Substitutions in a minibinder against a Eubacteriales relaxase

The target is a relaxase/mobilization nuclease domain protein from Eubacteriales, possibly just one domain of it.

Target sequence: MLEEKAAAATAHHNELSAQIKAAEKRMAEIAVLRTHIINYAKTREIYVAYRQAGYSKKFCQEHEAEILLHQAAKNAFDDMGVKKLPKVRELQTEYAKLLEEKKKIYAEYRRSREEMRELLTAKANVDRLLKMDEEQKQEKEKDHDQR

Starting design: SEEEIRRIIEVFRRVLGKEKGRKLMRAIGPSDEAIDRYARLLREFEEAGGNDLAALLANPDFQELLQIYAKQGEALLEYVAQHS

Modelled complex:
Amino acid sequence: MLEEKAAAATAHHNELSAQIKAAEKRMAEIAVLRTHIINYAKTREIYVAYRQAGYSKKFCQEHEAEILLHQAAKNAFDDMGVKKLPKVRELQTEYAKLLEEKKKIYAEYRRSREEMRELLTAKANVDRLLKMDEEQKQEKEKDHDQR
Amino acid sequence: SEEEIRRIIEVFRRVLGKEKGRKLMRAIGPSDEAIDRYARLLREFEEAGGNDLAALLANPDFQELLQIYAKQGEALLEYVAQHS
Repeated sequence: MLEEKAAAATAHHNELSAQIKAAEKRMAEIAVLRTHIINYAKTREIYVAYRQAGYSKKFCQEHEAEILLHQAAKNAFDDMGVKKLPKVRELQTEYAKLLEEKKKIYAEYRRSREEMRELLTAKANVDRLLKMDEEQKQEKEKDHDQR
Repeated sequence: SEEEIRRIIEVFRRVLGKEKGRKLMRAIGPSDEAIDRYARLLREFEEAGGNDLAALLANPDFQELLQIYAKQGEALLEYVAQHS
């Protein structure tokens, strides 16, 4: 009964921890993706001009920062497996939702940690008492048999 | 990890050490004043021996650099690759 309750509390705590980590991971991915979508749009005109200039070295030297930001955004989309770019507003909405969910989960996460700790401590105390009682019974039996 | 932090320090040392890298930083967003603070921070860290990562990680300017790297790392790494 106590062992089952301690195991259940531990499993619940671990599940909440995993949910927080998953939310944080997705929020970080949104931040990266949003940044590159903005950079991609801001530098599009310069990159089109670069292509029309035949990818000349002189044009590249004159606009290196913008060309580099545009290329980095394309590489990031490929690395993240993004085929169709989402709208920035949609990403901001998802980020806000994840942040709210994380805040709610975090309150329950802290409660679950306290419950887990309390039950594990109670189990350890009971196990210690049962071990002491078993050792005392064995000492009495040993003394009796040695008579 | 310490290895990752030291790689980030080296990336910014190379970026902030040249005018083209500073142009990239301005295009990313930081003001000239922020860029100067970042360069000074990393110079002072190196001059102090380059060993007190805990103090560096606690510094608000370095925390800003970590946020920039988290969002713009692809661009910063591409810059380093093209100017190595």

The starting design, an 84-residue minibinder, rests its second and fifth helices against a helical surface of the target. From helix 2, K20 forms a salt bridge with target E64, and L24 lies against target L68 and L69. From helix 5, K71 and Q72 meet target T35, E74 meets target A72 and N75, and E78 and Y79 lean on target L68. Binder Q72 and H83 hydrogen-bond to target N39 and E64, respectively.

All structures and outcomes here are computational predictions, not measurements. Each mutant is built from and compared with the incumbent, the best design so far. Substitutions are always in the binder.

1. What does E4K/Y79W do? E4, in helix 1, has no consistent target contact, while Y79 leans on target L68. Prediction: The pair is very harmful, and the starting design stays. The mutant cannot be placed reliably on the target, so there are no contacts to explain the loss.

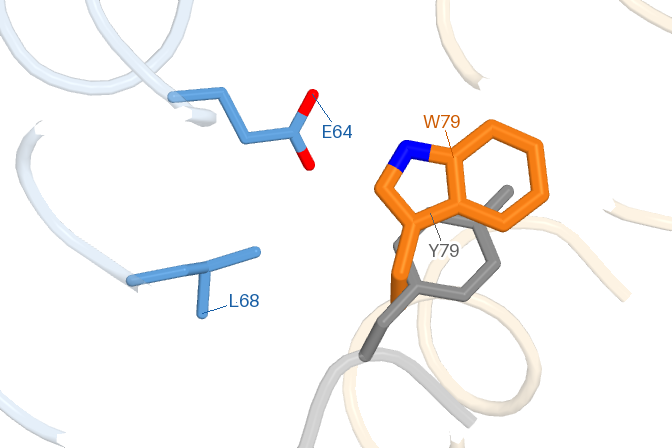
Y79W beside target E64 and L68, with the old side chain gray, the new one orange and target residues blue. The close-ups each come from a single predicted structure, whose polar contacts are dashed; only those that persist from model to model count as bonds in the text.

2. How does K20S/Y79W fare? It replaces the lysine bridging to target E64 and the tyrosine on target L68. Prediction: This mutant is a better predicted binder and becomes the incumbent. S20 only grazes target E64, while W79 keeps the contact with target L68, perhaps covering the leucine better with its broader ring. Since Y79W is also in mutant 1, its partner substitution evidently matters.

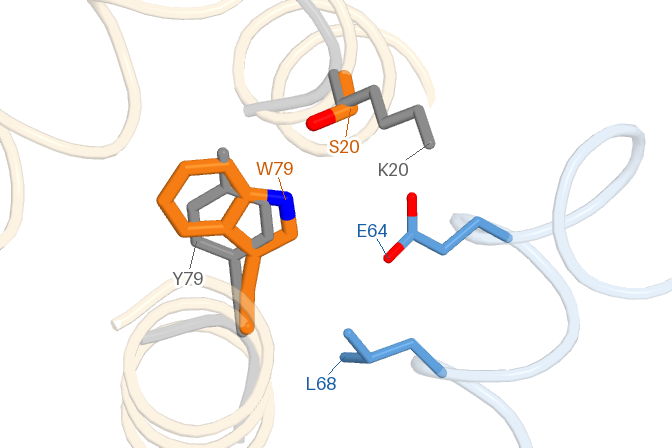
K20S and Y79W with target E64 and L68.

3. What follows from K71L/L77N? Both sites are in helix 5, where K71 rests on target T35 and L77 makes no lasting contact. Prediction: The pair greatly stabilizes the modelled complex, and both substitutions carry forward. L71 spreads across target A31, V32 and T35, while N77 stays off the interface. Leucine plausibly suits this largely nonpolar patch better than a charged lysine, though its effect is not isolated.

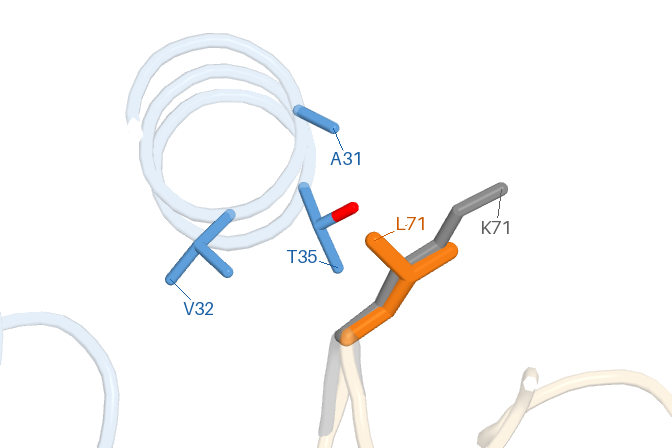
K71L with target A31, V32 and T35.

4. What about S20H/K23W in helix 2? S20 grazes target E64, and K23 grazes target A65. Prediction: The mutant is a far poorer predicted binder and is dropped. No dependable binding arrangement emerges. Two rings may crowd this edge of the interface, but that is a guess.

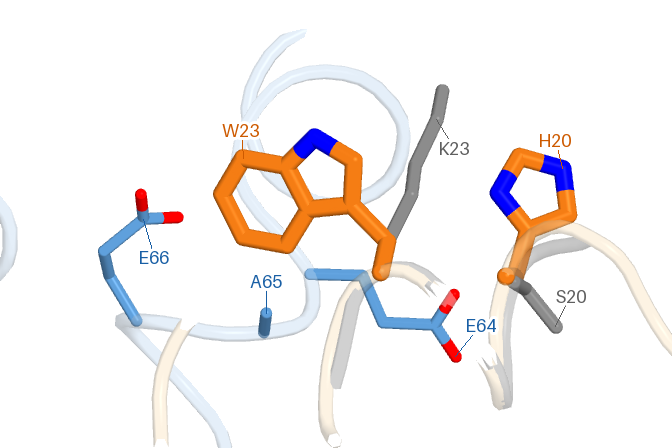
S20H and K23W laid onto the incumbent's pose, with target E64, A65 and E66.

5. How does S20T/W79L compare? S20 is only just in touch with target E64, and W79 lies on target L68. Prediction: It is expected to bind worse, so the incumbent stands. T20 now presses against target E64 and L79 still meets target L68, but binder L24 loses that leucine. The smaller side chain at 79 may support this nonpolar cluster less well.

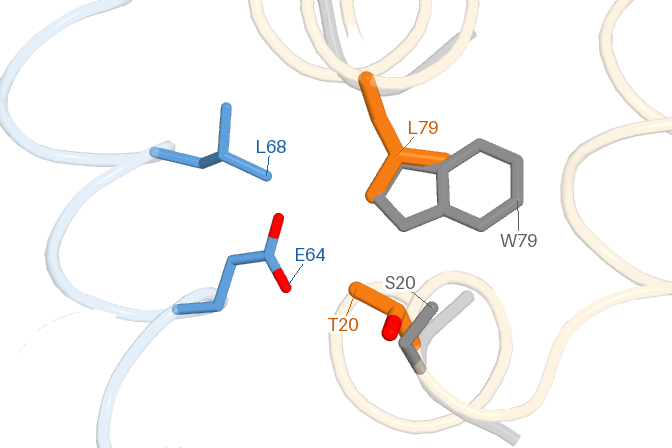
S20T and W79L with target E64 and L68.

6. What is the effect of K23D/L71F? K23 skims target A65, and L71 covers target A31, V32 and T35. Prediction: The substitutions are very harmful and are discarded, with the binder finding no reliable placement. Aspartate near target E64 and E66 could be repelled, or the rigid phenyl ring could fit poorly, but no contacts are available to decide.

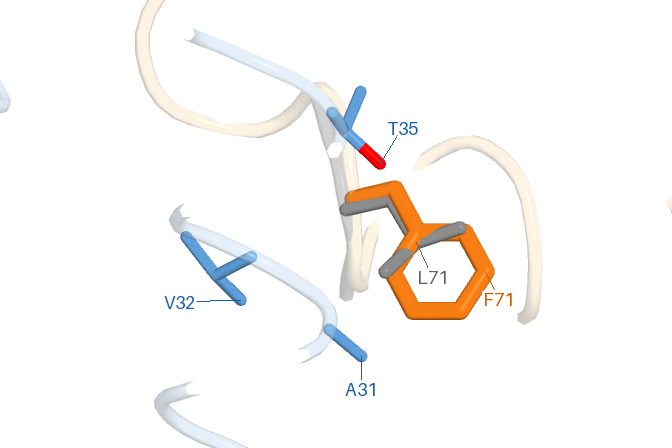
L71F with target A31, V32 and T35.

7. What happens with E74D/E78L? In the incumbent, E74 touches target H36 and A72 and sits near the like charge of target D79. E78 lies against target L68. Prediction: The pair is helpful, and this mutant takes over as incumbent. D74 nestles against target H36 and hydrogen-bonds to it, and L78 reaches target L68, Q71 and A72, although binder L71 lets go of target V32. The shorter acid probably eases repulsion, while leucine offers a nonpolar partner to nonpolar neighbors. Their shares cannot be separated.

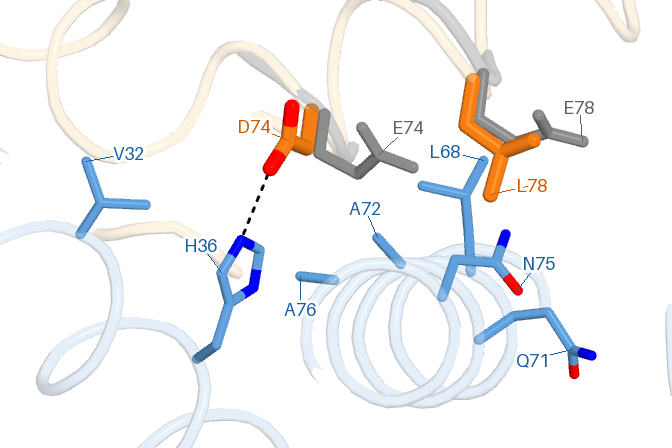
E74D and E78L with target residues including H36, L68, Q71 and A72.

8. Where does L71M/Q72R lead? Binder L71 sits on target A31 and T35, and binder Q72 touches target T35 and hydrogen-bonds to target N39. Prediction: It strongly destabilizes the modelled complex and is set aside. M71 shifts to target A31 and V32, and R72 keeps target T35 but lacks the hydrogen bond. Binder L24, D74 and L78 also shed contacts, suggesting a disturbance across the interface.

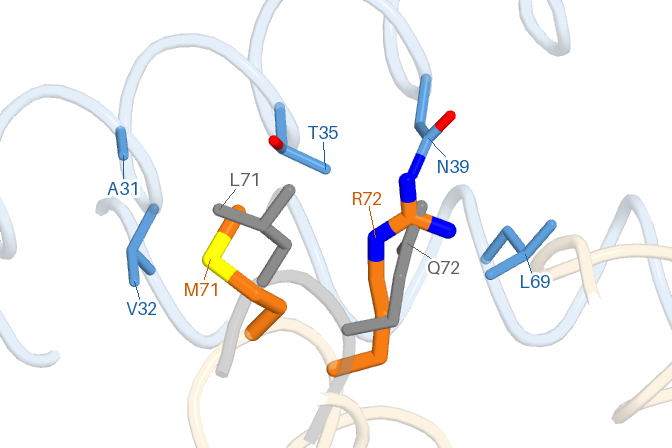
L71M and Q72R with target A31, V32, T35, N39 and L69.

9. How does A70W/W79N turn out? A70 brushes target V32, and W79 rests on target L68. Prediction: The mutant is predicted to bind much worse and is not kept. W70 reaches target A28, A31 and V32, but N79 scarcely meets target E64 or L68. Despite gains elsewhere, binder D74 loses its hydrogen bond, L24 loses target L68 and Q72 loses target T35. Small, polar asparagine is probably a poor cover for leucine.

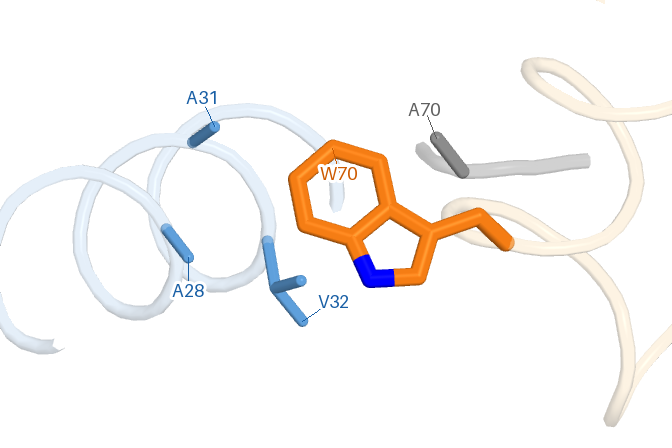
A70W with target A28, A31 and V32.

10. What comes of I28F/Q72K? I28, in helix 2, grazes target L69, while Q72 holds target T35 and N39. Prediction: The pair is very harmful, leaving the incumbent in place. F28 settles on target L69 as binder L24 loses it, and K72 only skims target N39 and L69. Some contacts form elsewhere, but binder H83 no longer hydrogen-bonds to target E64, and L71 leaves target A31. Together with mutant 8, this suggests a long cation cannot stand in for glutamine's neutral amide.

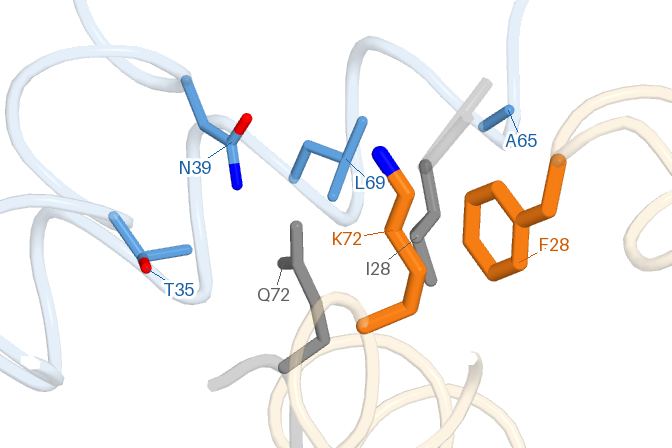
I28F and Q72K with target T35, N39, A65 and L69.

11. What does L24M/L78H bring? L24 contacts target A65, L68 and L69, and L78 contacts target L68, Q71 and A72. Prediction: A poorer predicted binder results, and it is dropped. M24 keeps the same partners, whereas H78 retains only target L68. The more polar ring at 78 is the likelier cause, though methionine's flexibility may also cost something.

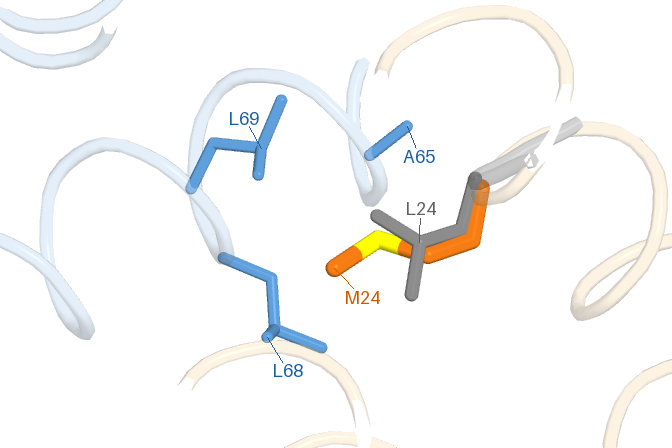
L24M with target A65, L68 and L69.

12. How does the complex respond to L71R/A75V? Binder L71 lies on target A31 and T35, and binder A75 lightly touches target L68, L69 and A72. Prediction: The pair destabilizes the modelled complex and is not retained. R71 makes only glancing contact with target V32 and T35. V75 presses on the residues alanine grazed, but binder D74 loses its close fit to target H36, and L78 loses target Q71. Charge at 71 and crowding at 75 could each contribute.

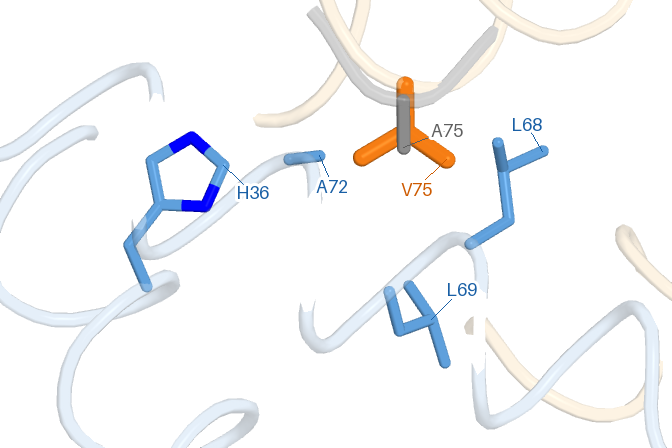
A75V with target H36, L68, L69 and A72.

13. What about L71Y/D74S? L71 meets target A31 and T35, while D74 hydrogen-bonds to target H36. Prediction: Predicted binding is much worse, and the incumbent remains. Y71 keeps only target A31, and S74 just brushes target H36 and A72. Binder L24 and L78 lose contacts too. Serine is probably too short to replace aspartate, and tyrosine seems a poorer fit than leucine.

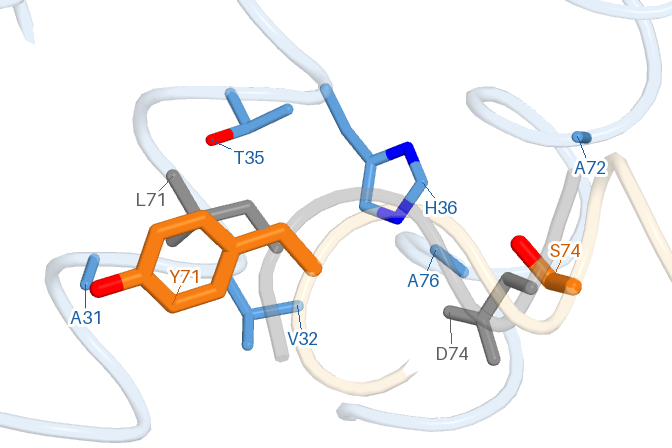
L71Y and D74S with target residues including A31, T35 and H36.

14. What does K23L/A70S do? K23 grazes target A65, and A70 grazes target V32. Prediction: The pair is harmless but brings no clear gain, so it is not carried forward. L23 and S70 touch the same residues just as lightly, which suggests these peripheral sites tolerate modest changes.

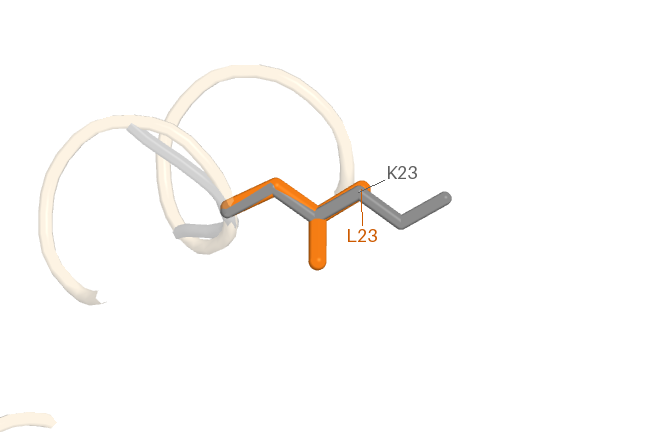
K23L, with no target residue close enough to be drawn.

15. How does K23Y/A75Y fare? K23 skims target A65, and binder A75 skims target L68, L69 and A72. Prediction: The mutant is expected to bind worse and is discarded. Y23 lies on target A65, Y75 on target L68 and L69, and binder I28 gains target L69. However, binder L24 loses both leucines and Q72 loses target T35. The rings appear to displace existing contacts.

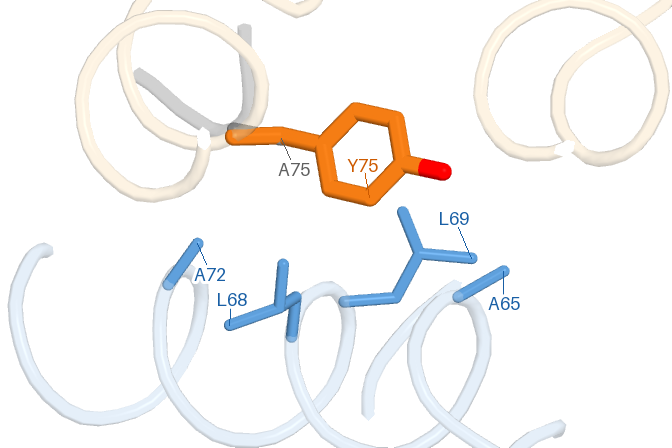
A75Y with target A65, L68, L69 and A72.

16. What follows from A75I/L78M? Binder A75 faintly contacts target L68, L69 and A72, and L78 rests on target L68, Q71 and A72. Prediction: The substitutions are harmful and are left behind. I75 presses on alanine's neighbors and on target H36, against which binder D74 no longer fits closely. M78 lacks the contact with target Q71. As with valine, a branched side chain at 75 may crowd the aspartate.

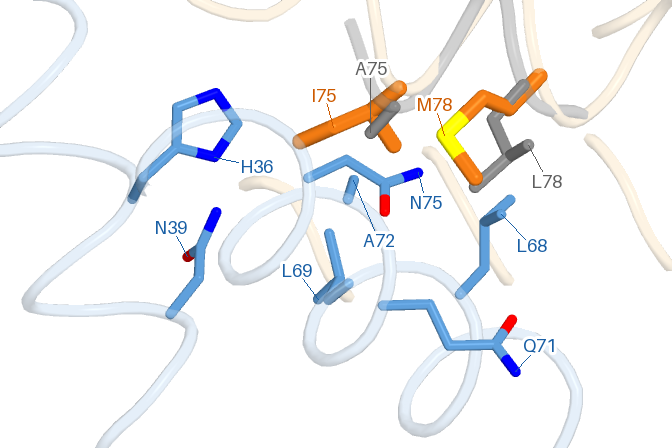
A75I and L78M with target residues including H36, L68, L69, Q71 and A72.

17. And A75I/H83K? Binder A75 grazes target L68, L69 and A72, while H83 hydrogen-bonds to target E64. Prediction: This is a far poorer predicted binder, so the incumbent holds. I75 makes the same contacts as in mutant 16, binder D74 again loosens from target H36, and L78 loses target Q71. K83 forms a salt bridge with target E64, yet the loss exceeds that of mutant 16. Lysine thus seems less welcome here than methionine at 78, for reasons the contacts do not reveal.

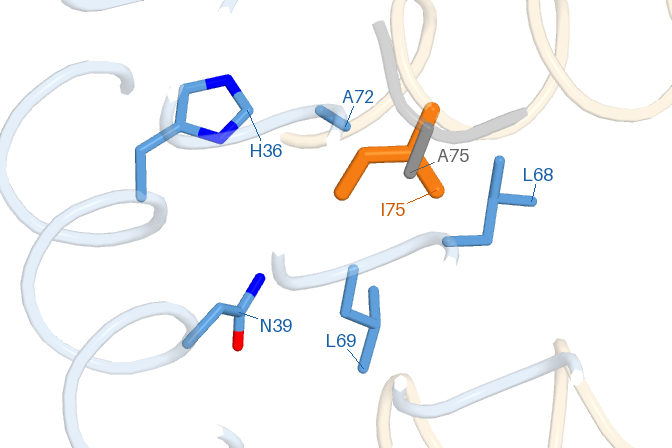
A75I with target H36, N39, L68, L69 and A72.

18. What is the effect of A75P/Q82M? Binder A75 brushes target L68, L69 and A72, and Q82 brushes target E64 and L68. Prediction: The outcome is about neutral, and the incumbent is kept. P75 sits against target L69 and A72, and M82 gains target L68 as binder L24 loses it. Proline usually strains a helix, but its compactness may suit this tight spot.

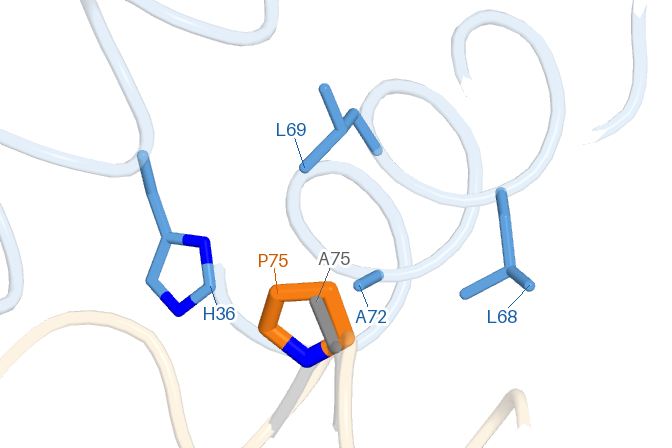
A75P with target H36, L68, L69 and A72.

19. How does A27L/A75G compare? A27, in helix 2, grazes target A65 and L69, and binder A75 grazes target L68, L69 and A72. Prediction: Expected binding is essentially unchanged, and neither substitution is adopted. L27 lies against target A65, E66 and L69, with a backbone hydrogen bond to target K42, while G75 keeps alanine's light contacts. Glycine's cost to the helix might offset the new contacts, or both changes may matter little.

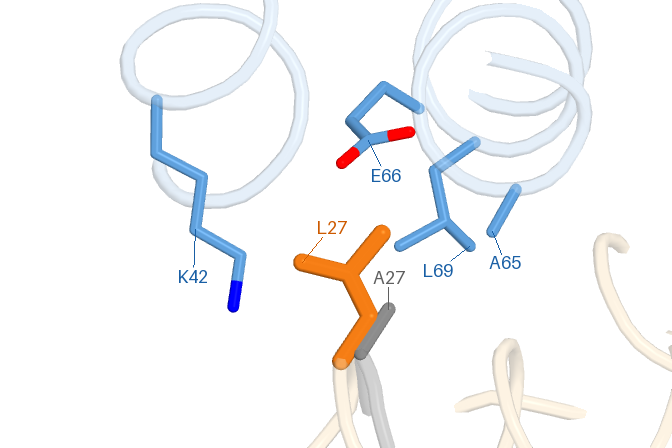
A27L with target K42, A65, E66 and L69.

The best design overall is mutant 7, carrying K20S/K71L/E74D/L77N/E78L/Y79W. It is predicted to bind far better than the starting design, and its interface is modelled with confidence.

Final design: SEEEIRRIIEVFRRVLGKESGRKLMRAIGPSDEAIDRYARLLREFEEAGGNDLAALLANPDFQELLQIYALQGDALNLWVAQHS

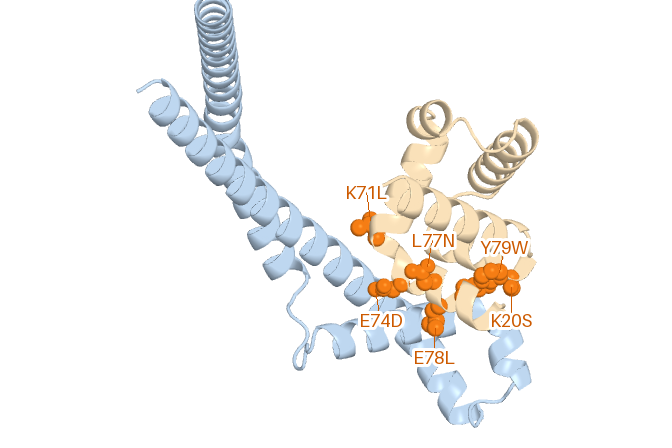
The whole final complex, with the target pale blue, the binder pale orange and side chains that differ from the start as orange spheres.

What does this target want from a binder? Because the substitutions come in pairs, preferences at single positions are inferences. The predictions favor nonpolar cover for target L68 and its neighbors, supplied by leucines at binder 24 and 78 and tryptophan at 79, plus leucine at binder 71 against target A31 and T35. Around these they favor well-placed hydrogen bonds: binder Q72 to target N39, D74 to target H36, and H83 to target E64. A salt bridge to target E64 appears dispensable, with serine sufficing at binder 20.

Binder 75 seems best kept compact, since glycine and proline appear in neutral mutants, whereas valine, isoleucine and tyrosine appear only in poorer ones. The predictions also argue against rings or positive charge at binder 71, long cations at 72, and smaller side chains at 79. Added bulk often makes new contacts at the expense of established ones, so the predictions favor changes that leave the leucine contacts and hydrogen bonds intact.